# Substitutions in a nanobody against the BRCT domain of a DNA ligase

The target is the BRCT domain of DNA ligase from Nautilia profundicola. The site is mostly helical, with nearby loops, and mixes hydrophobic side chains with charged ones. The binder is a 112-residue nanobody, numbered sequentially along its chain rather than by an antibody scheme.

Target sequence: VQKTPFTGKTVVLTGTMSKPRSEIKKMLEDMGAKVSSSVSKKTDFVIYGEDAGSKYDKAKKLGVNLLSEDDMWKMLKEGK

Starting nanobody: EVQLVESGGGLVQAGGSLRLSCVASGITSLSGLLAWYRQPPGNERDWVATIIGGFLSYADSVKGRFTVSRDNAKNTLYLQMNSLEPEDTATYYCWDHDNKIWGQGTLVTVSS

In silico complex, binder last:
Amino acid sequence: VQKTPFTGKTVVLTGTMSKPRSEIKKMLEDMGAKVSSSVSKKTDFVIYGEDAGSKYDKAKKLGVNLLSEDDMWKMLKEGK
Amino acid sequence: EVQLVESGGGLVQAGGSLRLSCVASGITSLSGLLAWYRQPPGNERDWVATIIGGFLSYADSVKGRFTVSRDNAKNTLYLQMNSLEPEDTATYYCWDHDNKIWGQGTLVTVSS
């Protein structure tokens, strides 16, 4: 598995993104991320698009790192 | 202005192979986030493969049969398609995410 900033990380996707979330989920899983349907203290990142809902709020309450979709793409292109 | 031009499509028998090319023209080079999509006749455009930085990702339907790559010196994105099946028949498009540009498409027809 090729190493990326999300390899080995637990990630939750929320909100409306520029691509279908299934496409983004598949990409993240291919790089060795675990894409979960719910936010917990074990979640490393919540990646949000437009109109993010309760999962965004839960991430804020739990202190989980929030990344916008654009932040995610930038991190992947730069490798950090 | 940047344009993307696909080539390499055509008619091939099932089990065969084709290599598609997508060449950027103009001053700017291909970005770090590139993808192939395909549109089967009468259907929606489907994701095929993505190359982002050095990372490669594929739709389940093509994994193991298709390989995406790029040649930065030639400013070209490639899609090597092996073990083609009739279900792979579609117009194939390249997409440059950062420049927000689609190619014009190249038709691949796989006959049984």

On the target, the helices contribute Glu23, Lys26, Met27, Asp30, Met31, Trp73, Leu76 and Lys77, and the loops add Gln2 and Lys19. Every structure here is predicted, and every verdict on binding is computed from those structures, not measured. Each mutant is built from and compared with the working design, the best so far.

## Mutant 1: valine in place of Ile52, glutamate in place of Asp98

With valine at position 52 in CDR2 and glutamate at 98 in CDR3, predicted affinity falls. In the starting design, Ile52 packs on the target's Trp73, Leu76 and Lys77, and Asp98 forms a salt bridge with Lys77. The mutant has no reliable pose. Valine may reach too little of the hydrophobic patch, or the longer glutamate may misplace its charge, but the effects cannot be separated.

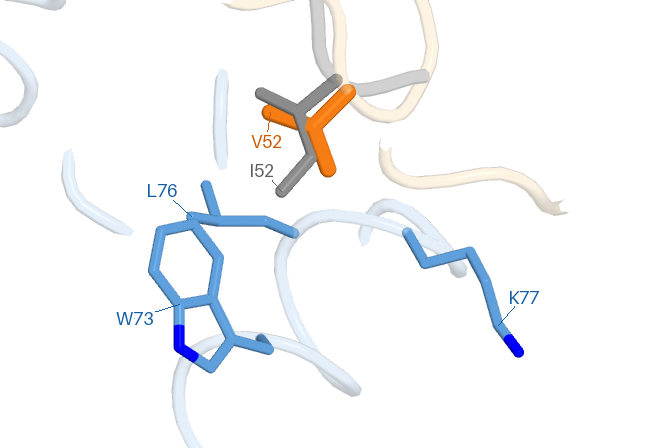
Valine in place of Ile52 near Trp73, Leu76 and Lys77, with the old side chain gray, the new one orange and the target's residues blue. The close-ups each come from a single predicted structure, whose polar contacts are dashed; only those that persist from model to model count as bonds in the text.

## Mutant 2: alanine in place of Ser57

Computed binding goes down when alanine replaces Ser57 in CDR2. The serine lies against the target's Met27 and Asp30 and hydrogen-bonds to Asp30. The model cannot place the mutant with confidence. Alanine differs only in lacking the hydroxyl, which suggests that this hydrogen bond helps seat the loop.

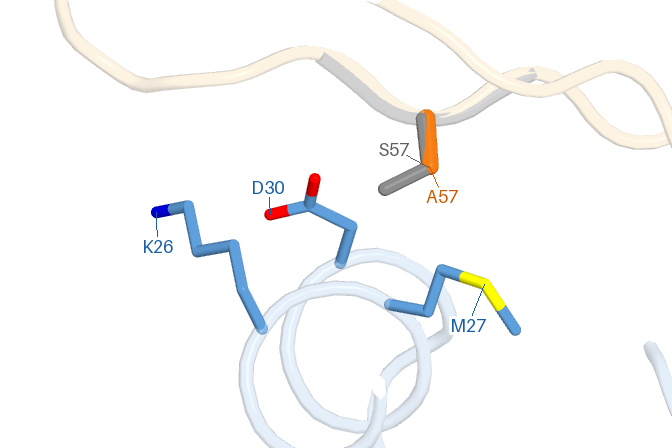
Alanine in place of Ser57, with the target's Lys26, Met27 and Asp30.

## Mutant 3: tryptophan in place of Phe55, phenylalanine in place of Tyr58

Tryptophan at 55 and phenylalanine at 58, both in CDR2, make the nanobody less likely to bind, by the model. Phe55 rests on the target's Gln2, Thr4, Asp30 and Met31, while Tyr58 hydrogen-bonds to Asp30 through its own backbone. No dependable complex emerges. Removing the tyrosine hydroxyl need not break a backbone bond, so the bulky tryptophan is the likelier cause, though neither substitution is tested alone.

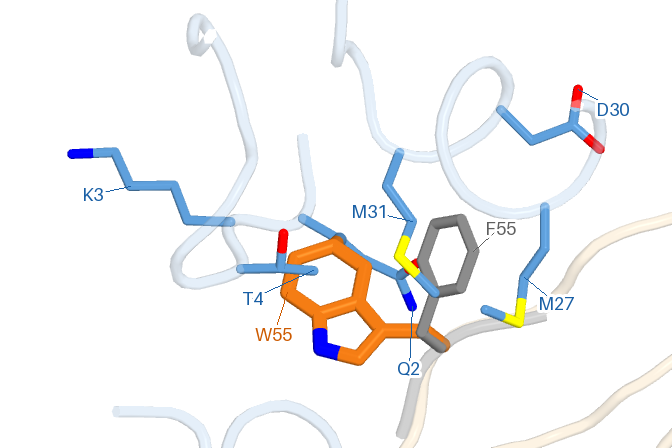
Tryptophan in place of Phe55, with the target's Gln2, Thr4, Met27, Asp30 and Met31.

## Mutant 4: isoleucine in place of Leu33, arginine in place of Tyr58

Placing isoleucine at 33 in CDR1 and arginine at 58 in CDR2 increases predicted affinity. Leu33 packs only on the target's Trp73, whereas Ile33 also reaches Lys77. Arg58 gives up the backbone hydrogen bond to Asp30 and merely grazes Lys26 and Asp30.

Other contacts shift too. The nanobody's Trp95 now packs on Lys19, its Ile52 leaves Trp73 and Lys77 but keeps Leu76, and its Lys63 loses a salt bridge with Asp30. Isoleucine's branching may suit the surface formed by the tryptophan ring and the lysine's carbon chain, but the credit belongs to the pair. Both substitutions enter the working design.

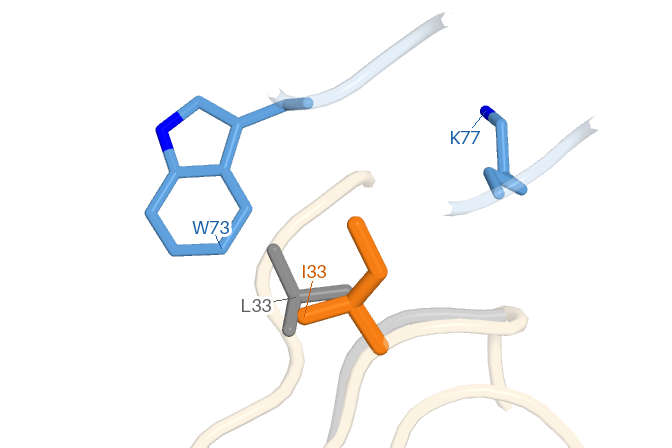
Isoleucine in place of Leu33, with the target's Trp73 and Lys77.

## Mutant 5: tyrosine in place of Phe55

Predicted affinity falls sharply with tyrosine at position 55. In the working design, Phe55 packs on the target's Gln2, Asp30 and Met31, and its backbone hydrogen-bonds to Gln2. The mutant's position on the target is uncertain. The added hydroxyl makes the ring longer and more polar at its tip, which may fit this spot poorly.

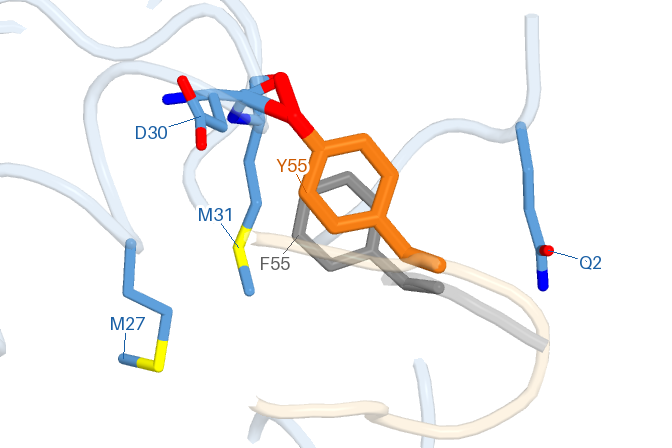
Tyrosine in place of Phe55, with the target's Gln2, Met27, Asp30 and Met31.

## Mutant 6: alanine in place of Gly54

Alanine in place of Gly54 in CDR2 makes computed binding go up. Both residues only brush the target's Gln2, so the contacts do not explain the gain. Alanine allows fewer backbone conformations than glycine and might steady the loop next to Phe55. The working design takes on Ala54.

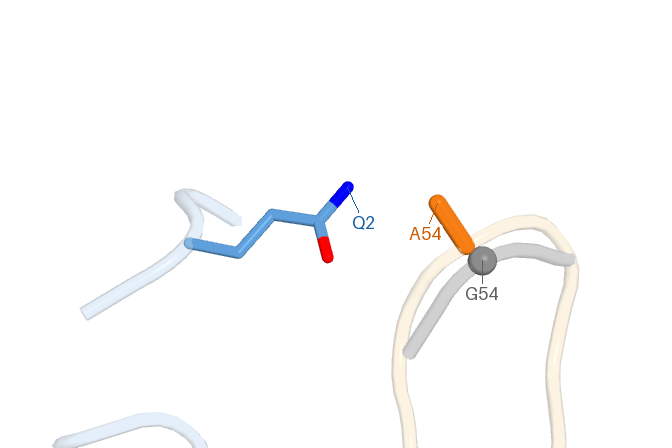
Alanine in place of Gly54, with the target's Gln2.

## Mutant 7: tyrosine in place of Phe55

Tyrosine at 55, now beside Ala54, decreases predicted affinity by a large margin. Like phenylalanine, it packs on the target's Asp30 and Met31. It gains a hydrogen bond to the backbone of Met31, but the bond from its own backbone to Gln2 is gone. Accommodating the hydroxyl may shift the loop at a cost the new bond does not repay.

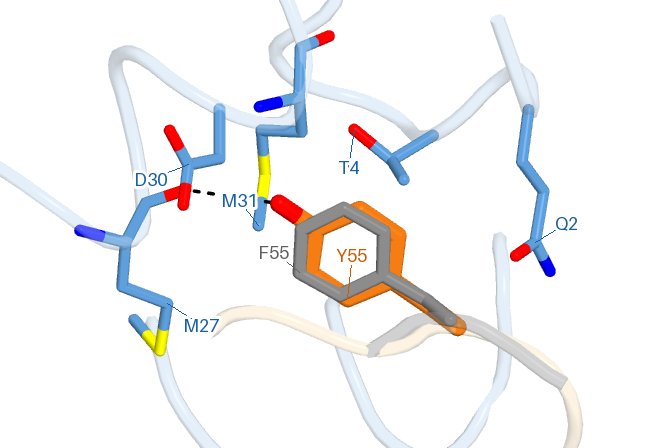
Tyrosine in place of Phe55, with the target's Gln2, Thr4, Asp30 and Met31.

## Mutant 8: threonine in place of Ile52

By the model, a nanobody with threonine at 52 is far less likely to bind. Ile52 packs on the target's Leu76, and the mutant finds no convincing pose. Threonine keeps the branched shape but is shorter and polar, so it probably covers a leucine side chain less well.

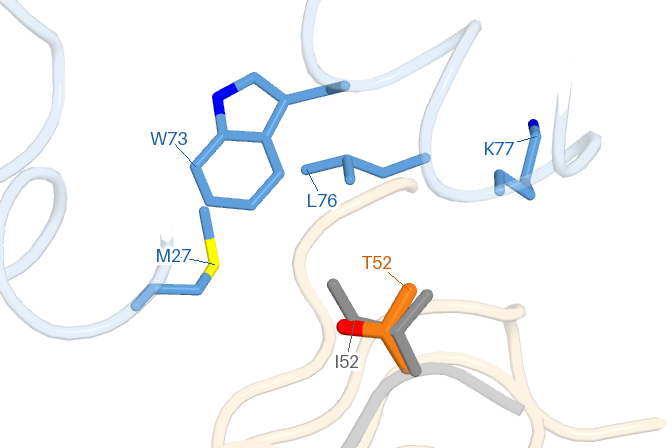
Threonine in place of Ile52, laid onto the working design's pose near the target's Met27, Trp73, Leu76 and Lys77.

## Mutant 9: arginine in place of Ser57

Computed binding goes down steeply with arginine in place of Ser57. The serine fits against the target's Met27 and Asp30, hydrogen-bonding to the latter, while the mutant cannot be placed reliably. Arginine could in principle pair with Asp30, but it is probably too large here and may bring positive charge near the target's Lys26. Together with the alanine result, this points to a need for a small hydrogen-bonding side chain.

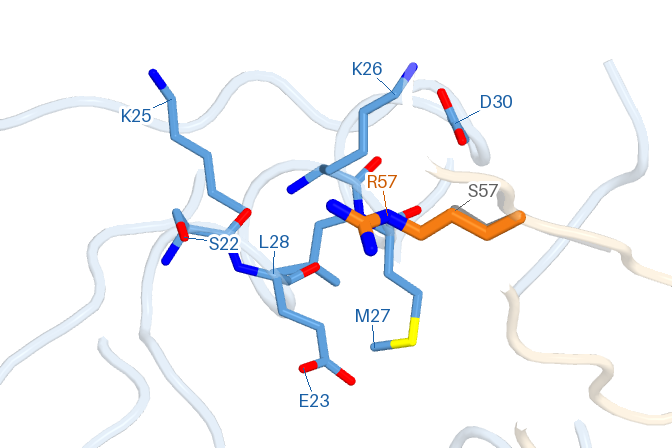
Arginine in place of Ser57, laid onto the working design's pose near the target's Glu23, Lys26, Met27 and Asp30.

## Mutant 10: valine in place of Phe55, valine in place of His97

Valines at 55 in CDR2 and 97 in CDR3 bring a large fall in predicted affinity. Phe55 covers the target's Asp30 and Met31, and His97 packs on Trp73. The model settles on no clear complex. Each substitution trades a flat ring for a short branched group that may not reach the same surface, and either could be responsible.

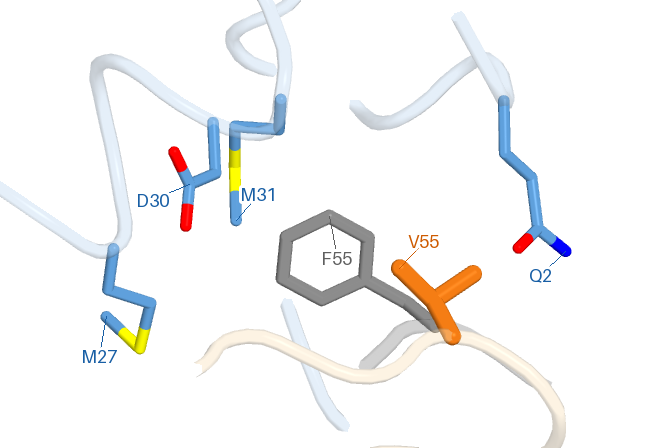
Valine in place of Phe55, laid onto the working design's pose near the target's Gln2, Met27, Asp30 and Met31.

## Mutant 11: methionine in place of His97

With methionine at 97 as the only substitution, predicted affinity decreases greatly. His97 lies against the target's Trp73, and the mutant has no trustworthy pose. Methionine has enough length and often packs well on aromatic rings, so histidine's flat shape or polarity may be what counts.

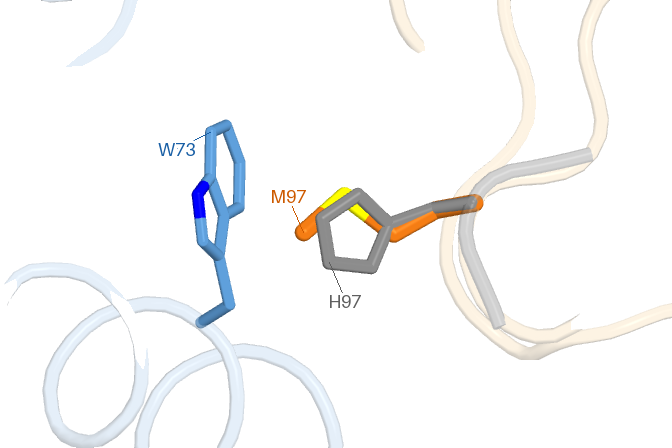
Methionine in place of His97, with the target's Trp73.

## Mutant 12: leucine in place of Ile33, tyrosine in place of Phe55

Restoring leucine at 33 while putting tyrosine at 55 leaves the nanobody much less likely to bind, by the model. The substitutions affect both the packing of Ile33 on the target's Trp73 and Lys77 and that of Phe55 on Asp30 and Met31. The new contacts are too uncertain to read. Tyrosine alone already causes a large predicted loss in this working design, so the result says little about leucine.

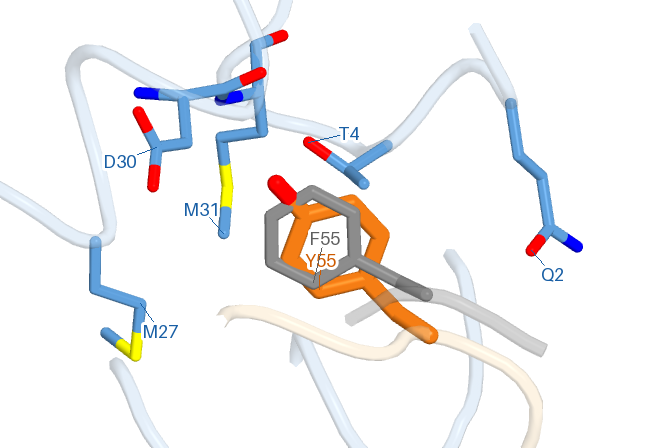
Tyrosine in place of Phe55, with the target's Gln2, Thr4, Met27, Asp30 and Met31.

## Mutant 13: tyrosine in place of Trp95, threonine in place of Asp98

When CDR3 receives tyrosine at 95 and threonine at 98, computed binding goes far down. Trp95 packs on the target's Lys19, and Asp98 pairs with Lys77. The mutant is not placed with any certainty. Tyrosine offers a lysine less ring surface, and neutral threonine cannot form a salt bridge, so either loss or both may matter.

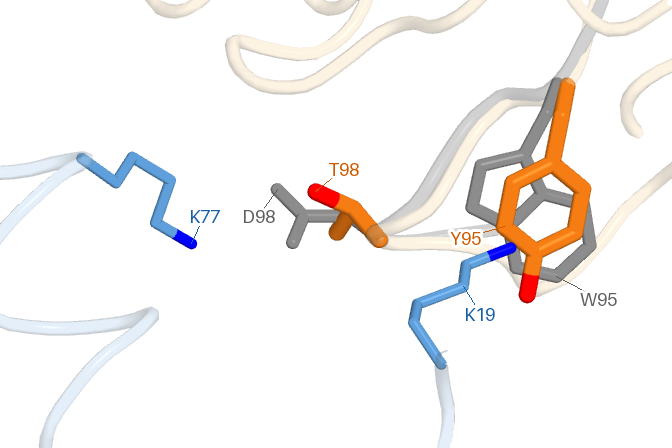
Tyrosine in place of Trp95 and threonine in place of Asp98, laid onto the working design's pose near the target's Lys19 and Lys77.

## Mutant 14: isoleucine in place of His97

Isoleucine at 97 makes predicted affinity fall heavily. The histidine's packing on the target's Trp73 gives way to an unresolved pose. Since branched isoleucine and flexible methionine both fare badly, a hydrophobic side chain is apparently not enough at this position.

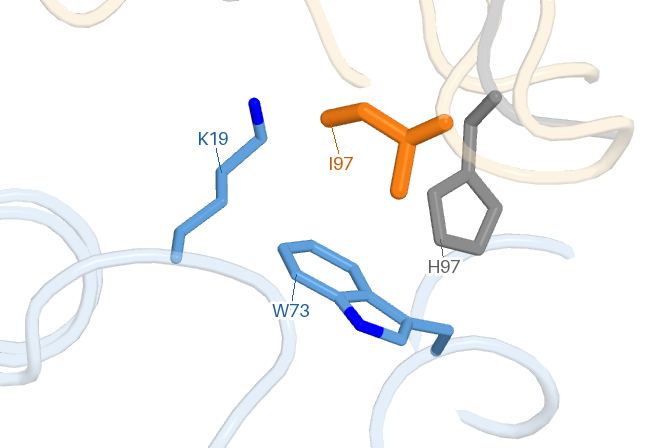
Isoleucine in place of His97, with the target's Lys19 and Trp73.

## Mutant 15: threonine in place of Gly32

Predicted affinity rises with threonine in place of Gly32 in CDR1. Glycine hardly reaches the target's Lys77, whereas threonine packs on it. The nanobody's Asp98 now also packs on that lysine while keeping its salt bridge. A modest side chain seems to fill empty space, helping Ile33 and Asp98 enclose Lys77. Thr32 joins the working design.

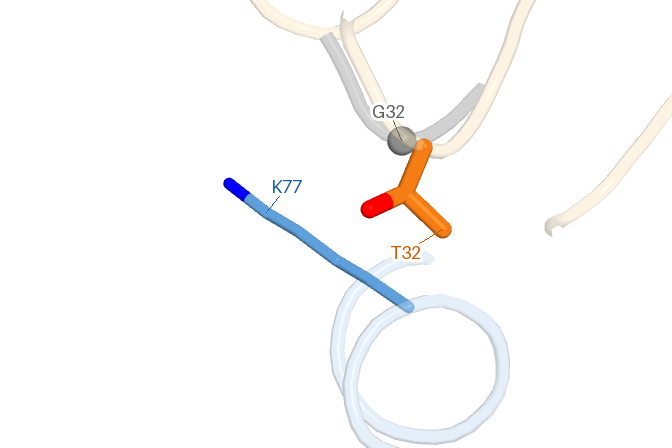
Threonine in place of Gly32, with the target's Lys77.

## Mutant 16: tyrosine in place of Phe55

With tyrosine at 55 in the design carrying Thr32, computed binding goes down. Phenylalanine packs on the target's Asp30 and Met31. Tyrosine keeps Met31 but leaves Asp30, packing on Val1, Gln2 and Thr4 and hydrogen-bonding to the backbone of Gln2 and Lys3. Elsewhere, the nanobody's Ile52 gains contact with Met27, and its Asp98 loses the salt bridge with Lys77. As with tyrosine beside Ala54 earlier, new hydrogen bonds appear to come at the expense of the existing fit.

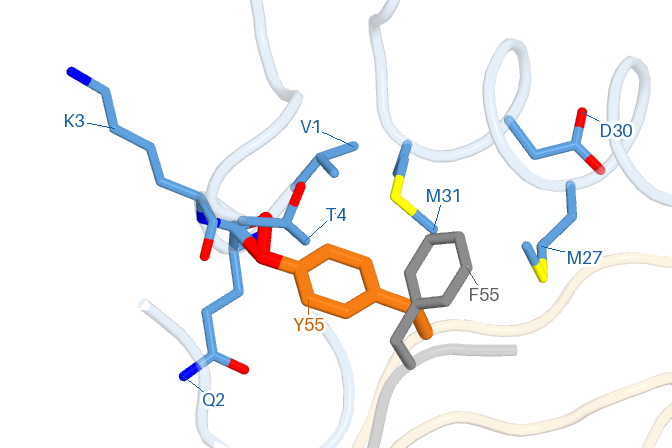
Tyrosine in place of Phe55, with the target's Val1, Gln2, Lys3, Thr4, Asp30 and Met31.

## Mutant 17: threonine in place of Ile52, tyrosine in place of Phe55

Combining threonine at 52 with tyrosine at 55 decreases predicted affinity sharply. The original residues pack on the target's Leu76 and on Asp30 and Met31, respectively, and the mutant yields no credible pose. Both substitutions put a hydroxyl into a largely nonpolar contact. Each is unfavorable alone in earlier predictions, and they show no sign of compensating for one another.

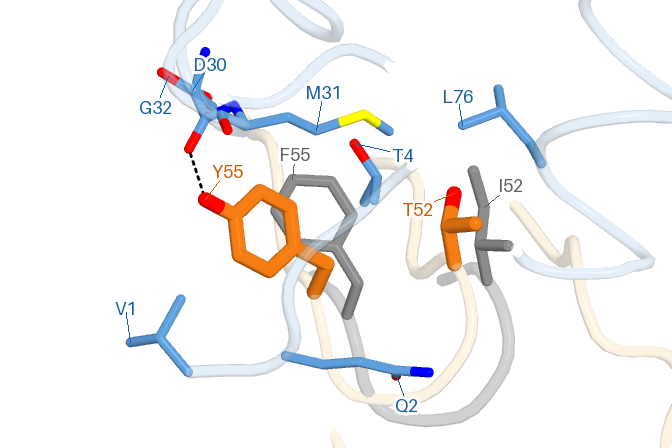
Threonine in place of Ile52 and tyrosine in place of Phe55, with the target's Gln2, Asp30, Met31 and Leu76.

## Mutant 18: arginine in place of Ile33

The model rates the nanobody far less likely to bind with arginine at 33. Ile33 sits against the target's Trp73 and Lys77, and the mutant's placement is unreliable. Arginine can stack on tryptophan, but here its length and its positive charge beside Lys77 probably outweigh that benefit.

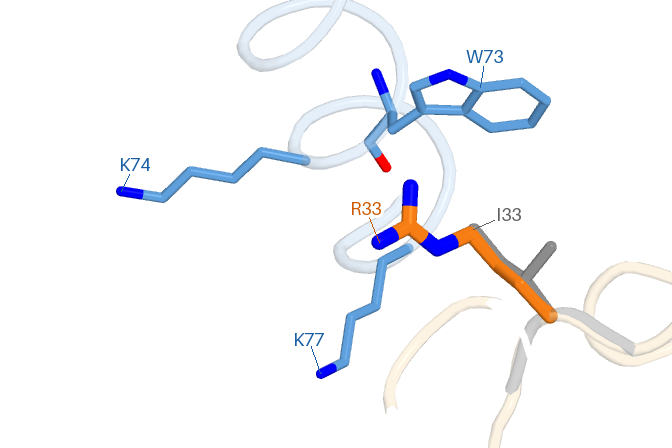
Arginine in place of Ile33, laid onto the working design's pose near the target's Trp73, Lys74 and Lys77.

## The resulting design

The best design overall is mutant 15, with threonine in place of Gly32, isoleucine in place of Leu33, alanine in place of Gly54 and arginine in place of Tyr58. Its predicted binding is far better than that of the starting nanobody, although confidence in the modelled interface is only moderate.

Final sequence: EVQLVESGGGLVQAGGSLRLSCVASGITSLSTILAWYRQPPGNERDWVATIIGAFLSRADSVKGRFTVSRDNAKNTLYLQMNSLEPEDTATYYCWDHDNKIWGQGTLVTVSS

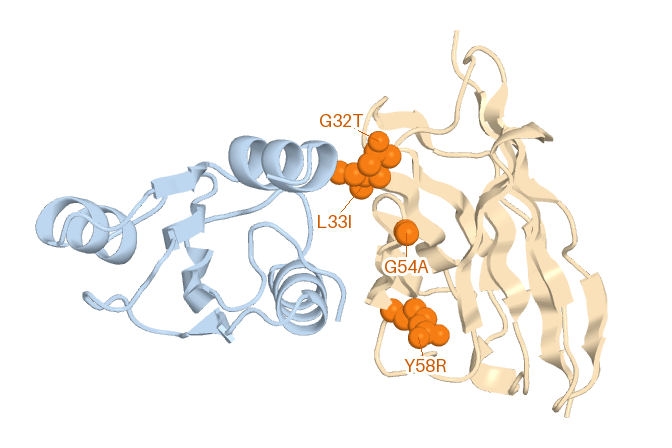
The whole final complex, with the target pale blue, the nanobody pale orange and the side chains that differ from the start as orange spheres.

## What this target wants from a binder

Around the target's Trp73, Leu76 and Lys77, the predictions favor close packing with a complementary charge. Thr32 and Ile33 lie against Lys77 while Asp98 forms a salt bridge with it. Ile33 and the ring of His97 cover Trp73, and hydrophobic Ile52 meets Leu76.

At the target's Met27, Asp30 and Met31, they favor a plain phenyl ring at position 55 and a small hydrogen-bond donor, serine, at 57. Alanine is preferred to glycine at 54, for reasons the contacts leave open. Arg58 is carried along without being tested alone.

The nanobody's Trp95 packs on Lys19, and its framework supplies the rest. Tyr37 hydrogen-bonds to Lys19 and Glu23, Trp47 packs on Glu23 and Lys26, and Asp60 pairs with Lys26, while Lys63 holds a like charge near that same target lysine. These framework positions are never varied, so their preferences remain unknown.

The predictions argue against tyrosine at 55, even when it gains hydrogen bonds, and against threonine at 52, alanine or arginine at 57, arginine at 33, and methionine or isoleucine at 97. Substitutions at 95 and 98 are unfavorable too, but are tested only in pairs. Overall, the model favors small additions that preserve the existing packing and the salt bridge to Lys77.